Side-chain swaps in an antibody Fv against a bacterial KTSC domain

The target was a bacterial KTSC domain-containing protein: MRRRPLESSSLRAAGYDGARRVLDVEFHTGRIYRYFAVPREVYTGLLAAASKGRYYNAHIRDNYDYDRLA

The starting Fv, numbered sequentially along each chain, was: VH: EVQLVESGGGVVQPGRSLRLSCAASGFTFSSYMMHWVRQAPGKGLEWVAVIGRKSSFKYYADSVKGRFTISRDNSKSTLYLQMNNLRAEDTAVYYCARFLPRGRPRSEDDDNLRDYWGQGTLVTVSS VL: QSVLTQPPSVSAAPGQKVTISCSGSSSIMANVYVSWYQQLPGTAPKLLIYDDNKRASGIPDRFSGSKSGTSATLGITGLQTGDEADYYCGTPDVNKPGYVFGGGTKLTVL

The two are predicted to dock like this:
């Protein structure tokens, strides 16, 4: 999965695998989280959001099963 | 005390099916992702599959995708592996496992920084 | 698709130190935590080290982990005959959902 840079004070990059519905989110701290069963619309909403950090906190952080990759 | 106990292994011919069970106790089963890992005799560990807490997602190793189905019944605290179209290379001890939870823990079980594995159940596919 | 390479075997005398390496690509080692597992003869594996260098609950401090560049290392000091086991490194798969184990290293205590 290739991660795309984000303009955000907290998020460095995000990547999405549409076939597997997996979202990887990289933070500027170096932490990387993998979220499972994420609809594509949630990913495209993150890319379009004015505040990506607020979008992540509202729509992603607590709404999907996840694992910490790093 | 956390326990995981696998059952359902045995000797079968190629092309046949088996269903493995893993009975869980001593923890809130529905709060954890669960894994199957296998080990062919004299060989290393091979990850097989994972299932989300409420069956929200399932992922498989390429070697079993399309033939194996992971499932769970949270009301019975039981994990399953349905194995169809078995091949000789599927011969292994099959373990169910609860890997170390990752991320921001919110449960009482998060203070226990370890994984849990069952004893394993042997599947032999002989032609 | 990730590959983790371990030496097939290592050996040392009681009381000595050994290290076991786990080599992967730089993309693996930069992007995923490394865990280490012990499998005593006839038993299931158990976690020794998580997050590259942290000991799991109940693991004595003579077991240690580190990661640098393209490699991770399990260190065992004060070797005991009871440490004779197979040791595996493991990581999440970088490219797709799943988990990857190294090939395993047999430790013999002579």

The site combined target strands bearing Arg34, Phe36, Arg68 and Leu69 with loops bearing Arg20, Arg61, Asp62 and Asp65. VH covered Phe36 and the two aspartates, while VL lay along Leu69 and Arg34. All structures and binding effects were computed, and none was tested experimentally.

With asparagine in place of VH Arg53, valine in place of VH Tyr59 and isoleucine in place of VL Tyr33, the modelled complex seemed far more loosely bound. No reliable pose emerged. Arg53 had formed a salt bridge with target Asp65, and the tyrosines had rested against target Phe36, Arg68 and Leu69; the smaller replacements probably could not supply that charge and surface.

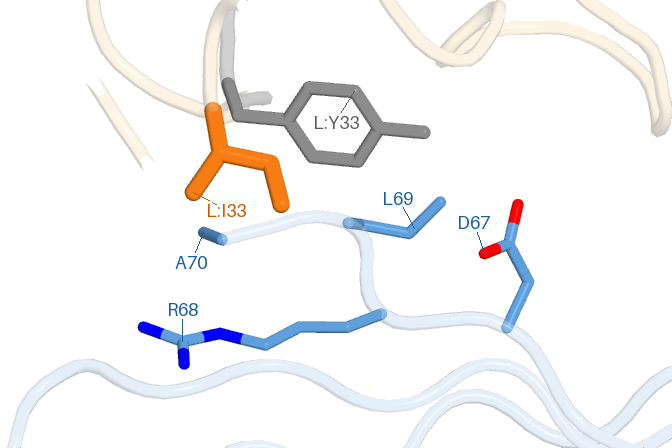
Isoleucine replacing VL Tyr33 near target Arg68 and Leu69, with old side chains gray, new ones orange and target residues blue. Each close-up shows one of several predicted models, with close polar atoms joined by dashes; a bond that most other predictions lack is treated as absent in the text.

Proline in place of VH Ser56, aspartate in place of VL Asn31 and asparagine in place of VL Tyr33 made for an essentially unchanged predicted binder. Asp31 turned a hydrogen bond with target Arg3 into a salt bridge, and Asn33 kept the backbone pairing with target Leu69. Losing the serine's bond to target Asp65 may have offset any gain. The starting Fv remained the working design.

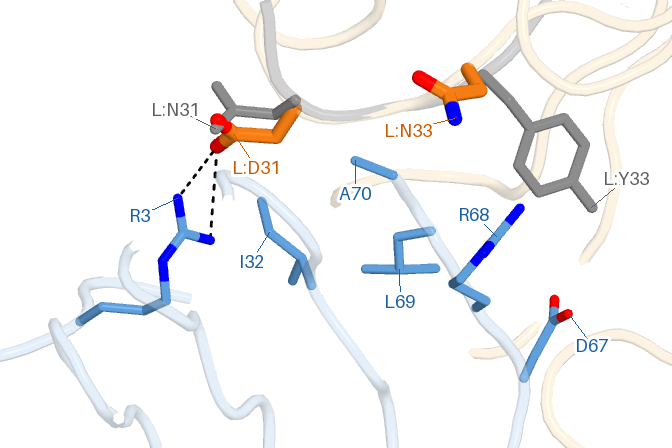
VL Asn33 and Asp31 with target Arg3, Ile32 and Leu69.

Following swaps to histidine in place of both VH Gly52 and Arg53, and phenylalanine in place of VH Gly103, the complex was predicted to be far less stable. Its pose was uncertain. The bridging arginine was gone, and rings may have crowded the spots where the glycines had grazed target Asp65, Tyr33 and Tyr66.

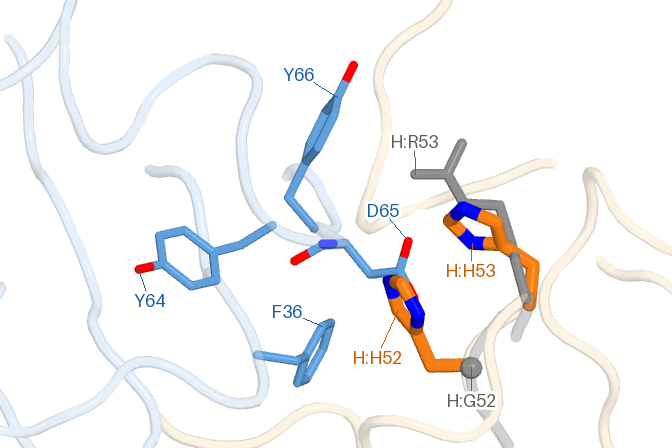
VH His52 and His53, overlaid on the earlier pose, near target Asp65 and Tyr66.

With tyrosine, lysine and methionine in place of VH Arg53, Arg102 and Arg104, respectively, the modelled complex seemed much looser. Again it found no dependable pose. Arg53 and Arg104 had paired with target Asp65 and Asp62, which neutral side chains cannot do by charge, while lysine retained a positive charge where Arg102 had approached target Arg68.

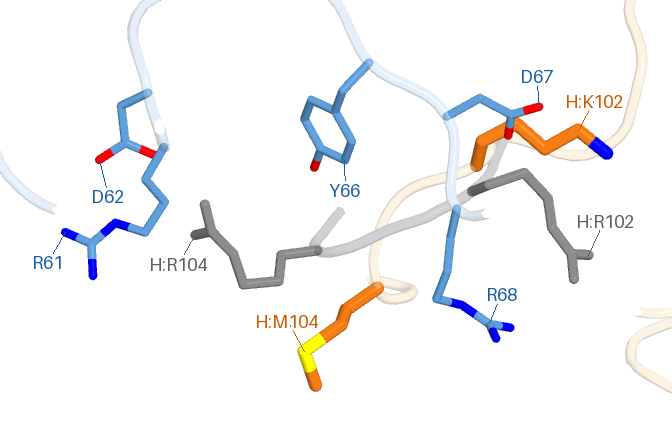
VH Met104 and Lys102, overlaid on the earlier pose, near target Asp62 and Arg68.

Histidine in place of both VH Arg102 and VL Tyr33, with proline in place of VL Ala56, made for a far better predicted binder. This became the working design. The largely neutral His102 plausibly relieved repulsion from target Arg68, and His33 added a hydrogen bond to that residue's backbone while staying paired with Leu69. Pro56 made no lasting target contact.

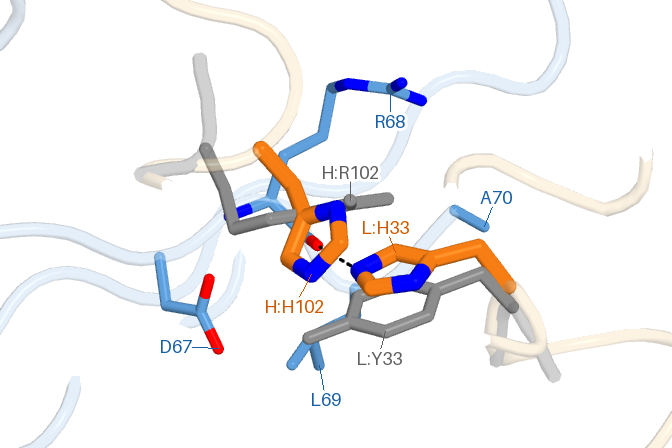
VL His33 and VH His102 beside target Arg68 and Leu69.

Following swaps to tyrosine in place of VH Arg53, valine in place of VH Phe57 and leucine in place of VL Val32, the computed complex was far less stable. It could not be placed confidently. The swaps removed the charge facing target Asp65 and the ring against Phe36, and enlarged a side chain touching target Leu69.

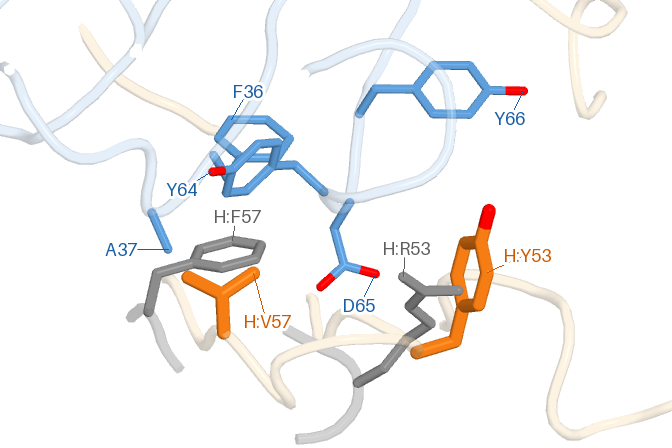
VH Tyr53 and Val57 near target Phe36 and Asp65.

With valine in place of VH Ser56 and tyrosine in place of VL Asn95, the modelled complex seemed about as tightly bound. Old and new side chains only skimmed the target, around Ala37 and Met1 respectively, so the extra bulk apparently found little to grip. Neither swap was kept.

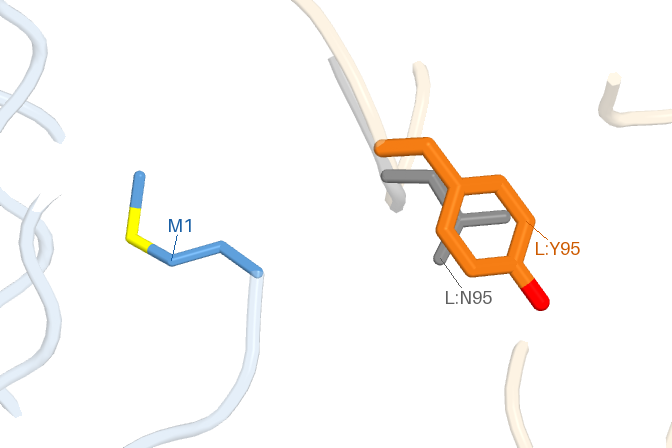
VL Tyr95 beside target Met1.

Proline in place of VH Gly103 and histidine in place of VL Pro92 made for a much better predicted binder. Both were carried forward. Where the glycine had hardly touched, Pro103 made a backbone hydrogen bond to target Tyr33, and its neighbours His102 and Arg104 gained bonds to target Tyr66 and Arg61, suggesting a loop stiffened in a useful shape. His92 kept the packing on target Leu69 and also reached Asp67.

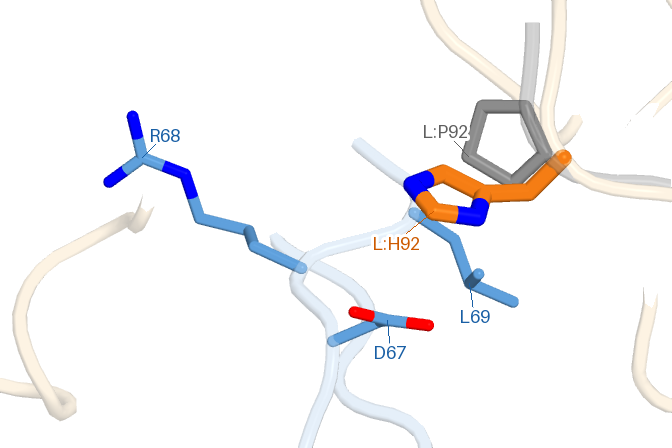
VL His92 with target Asp67, Arg68 and Leu69.

Following swaps to proline in place of both VH Leu100 and Arg106, and serine in place of VL His33, the complex was predicted to be more stable. This mutant became the working design. The prolines had little or no target contact, and Ser33 preserved the backbone pairing with target Leu69. The benefit was perhaps indirect: VH Glu108 now formed salt bridges with target Arg31 and Arg68, and VH His102 hydrogen-bonded to Arg68.

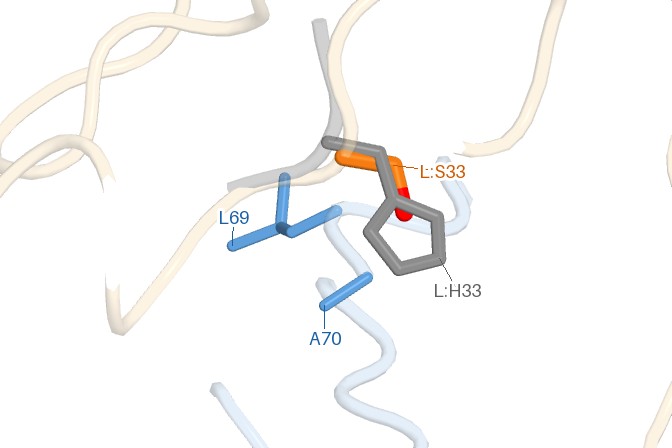
VL Ser33 alongside target Leu69 and Ala70.

With histidine in place of VH Arg104, isoleucine in place of VL Val32 and glutamine in place of VL Asp51, the modelled complex seemed far more loosely bound. Arg104 lost its salt bridge to target Asp62, and Asp51 its bridges to target Arg31 and Arg68. The pose shifted, and new bonds from Ile32 and Gln51 to Arg68 apparently could not compensate.

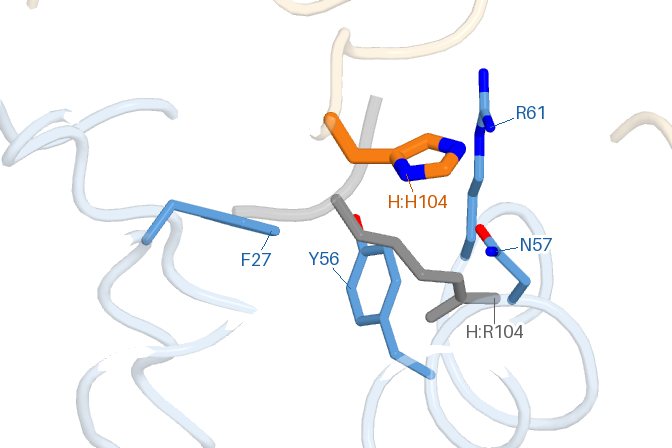
VH His104 near target Tyr56 and Arg61, with the earlier binder overlaid on the new pose.

Lysine in place of VH Arg53, alanine in place of VH Pro105 and glutamate in place of VL Ser33 made for a worse predicted binder. The Fv moved, leaving Lys53 away from target Asp65 and near the like charge of Arg61. Alanine gave up the proline's nonpolar seat against target Phe27, Tyr33 and Tyr56. Glu33 reached target Arg31 but lost the backbone pairing with Leu69.

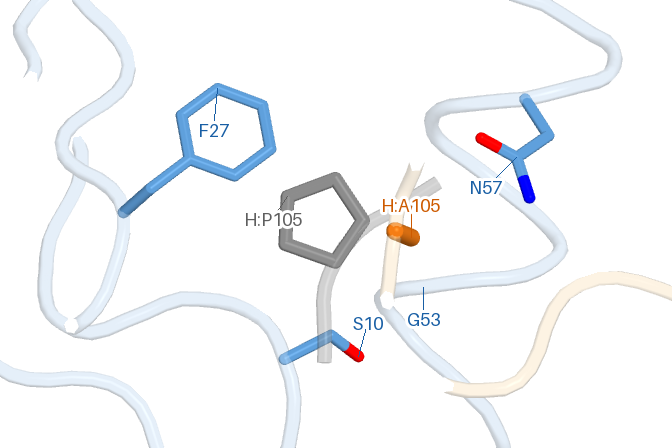
VH Ala105 near target Phe27 and Gly53, with the earlier binder overlaid on the new pose.

Following swaps to phenylalanine in place of VL Tyr50 and aspartate in place of VL Asn95, the computed complex was about equally stable. Either ring only brushed target Arg68, and Asp95 dropped a hydrogen bond to the backbone of target Met1. Both positions looked peripheral, and the working design stood.

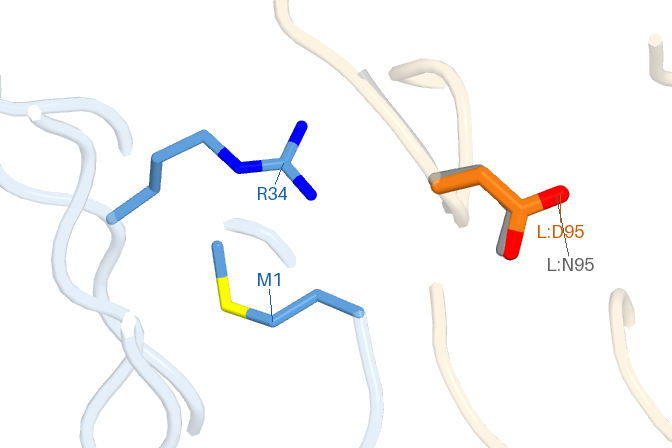
VL Asp95 near target Met1 and Arg34.

With alanine, tryptophan and tyrosine in place of VL Asn31, Val32 and Lys96, respectively, the modelled complex seemed more loosely bound. Trp32 packed against target Ile32 and Leu69, but Ala31 could not hydrogen-bond to target Arg3, and both Tyr96 and nearby VL Val94 lost backbone bonds to target Arg34. Those polar losses probably outweighed the added packing.

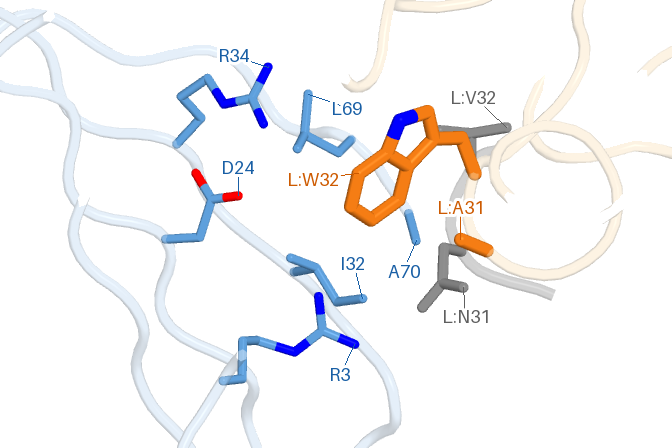
VL Trp32 and Ala31 near target Arg3, Ile32 and Leu69.

Tyrosine in place of VL Asn95 and glutamate in place of VL Lys96 made for a roughly unchanged predicted binder. Tyr95 lost the bond to target Met1, while Glu96 held on to the Arg34 backbone bond and gained a salt bridge with target Arg20. The contacts did not explain why this charge reversal brought no net gain, and neither swap was retained.

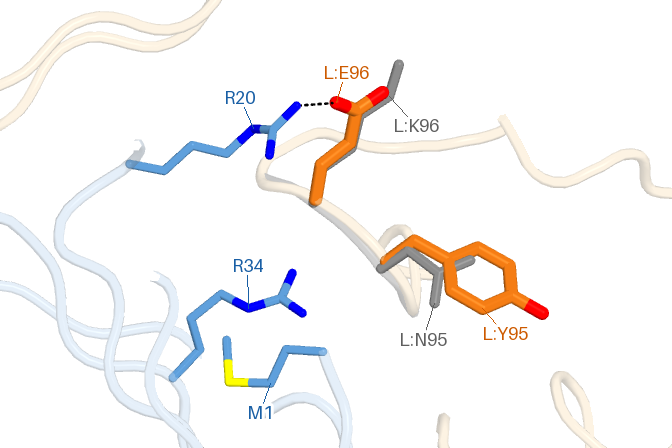
VL Glu96 and Tyr95 with target Met1, Arg20 and Arg34.

Following swaps to arginine in place of VH Met33 and asparagine in place of VH Arg53, the complex was predicted to be far less stable. Methionine had lain against target Phe36 and Asp65, whereas Arg33 merely grazed Tyr66 in a displaced pose. Asn53 touched target Asp62, and neither newcomer restored the Asp65 salt bridge.

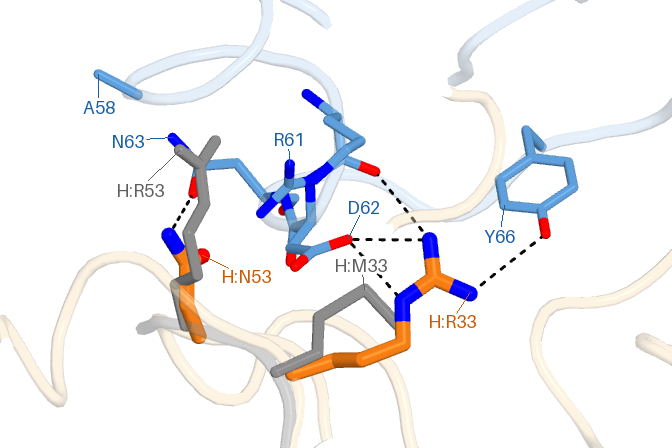
VH Arg33 and Asn53 near target Asp62 and Tyr66, with the earlier binder overlaid on the new pose.

With isoleucine in place of VH Tyr59 and lysine in place of VH Pro103, the modelled complex seemed looser. Isoleucine still met target Phe36 but lacked a hydroxyl for the Arg20 backbone. Lys103 kept the bond to target Tyr33, yet VH Arg104 and Pro105 lost theirs to target Arg61, perhaps because the loop had relaxed.

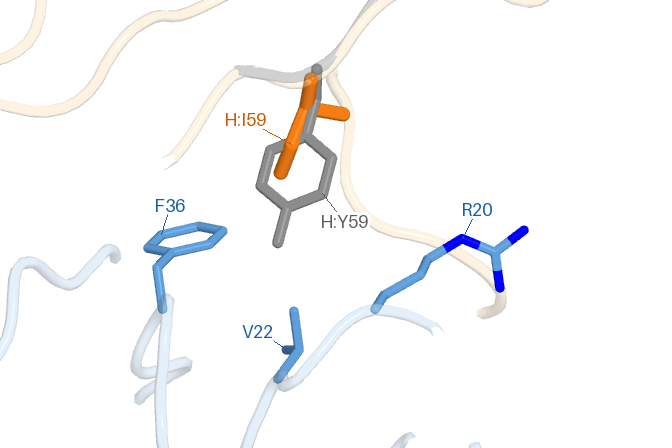
VH Ile59 with target Arg20, Val22 and Phe36.

The best design overall, predicted to bind far better than the start, carried VH Pro100, His102, Pro103 and Pro106 with VL Ser33, Pro56 and His92: VH: EVQLVESGGGVVQPGRSLRLSCAASGFTFSSYMMHWVRQAPGKGLEWVAVIGRKSSFKYYADSVKGRFTISRDNSKSTLYLQMNNLRAEDTAVYYCARFPPHPRPPSEDDDNLRDYWGQGTLVTVSS VL: QSVLTQPPSVSAAPGQKVTISCSGSSSIMANVSVSWYQQLPGTAPKLLIYDDNKRPSGIPDRFSGSKSGTSATLGITGLQTGDEADYYCGTHDVNKPGYVFGGGTKLTVL

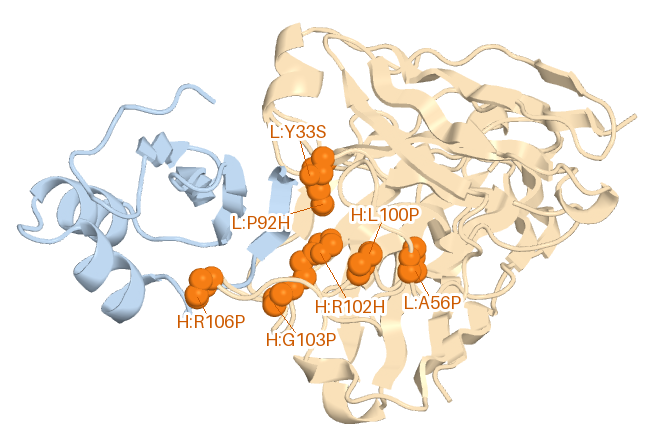
The final complex, with the target pale blue, the Fv pale orange and changed side chains as orange spheres.

Because swaps always came in groups, individual contributions remained inferences. The predictions favored arginines at VH 53 and 104 facing target Asp65 and Asp62; every mutant lacking either fared worse. Around target Arg31 and Arg68 they favored carboxylates, from VL Asp51 and VH Glu108 and Asp109, with histidine rather than a positive charge at VH 102.

They also favored VH Met33, Phe57 and Tyr59 over target Phe36, a proline-rich CDR-H3 seating Pro105 against the target's aromatics, and VL His92 against target Asp67 and Leu69. VL 33 accepted several side chains while its backbone stayed paired with Leu69, and VH 56 and VL 95 appeared tolerant. The changes to avoid were neutralizing the central salt bridges, loosening CDR-H3, and adding bulk at the expense of backbone bonds to target Arg34.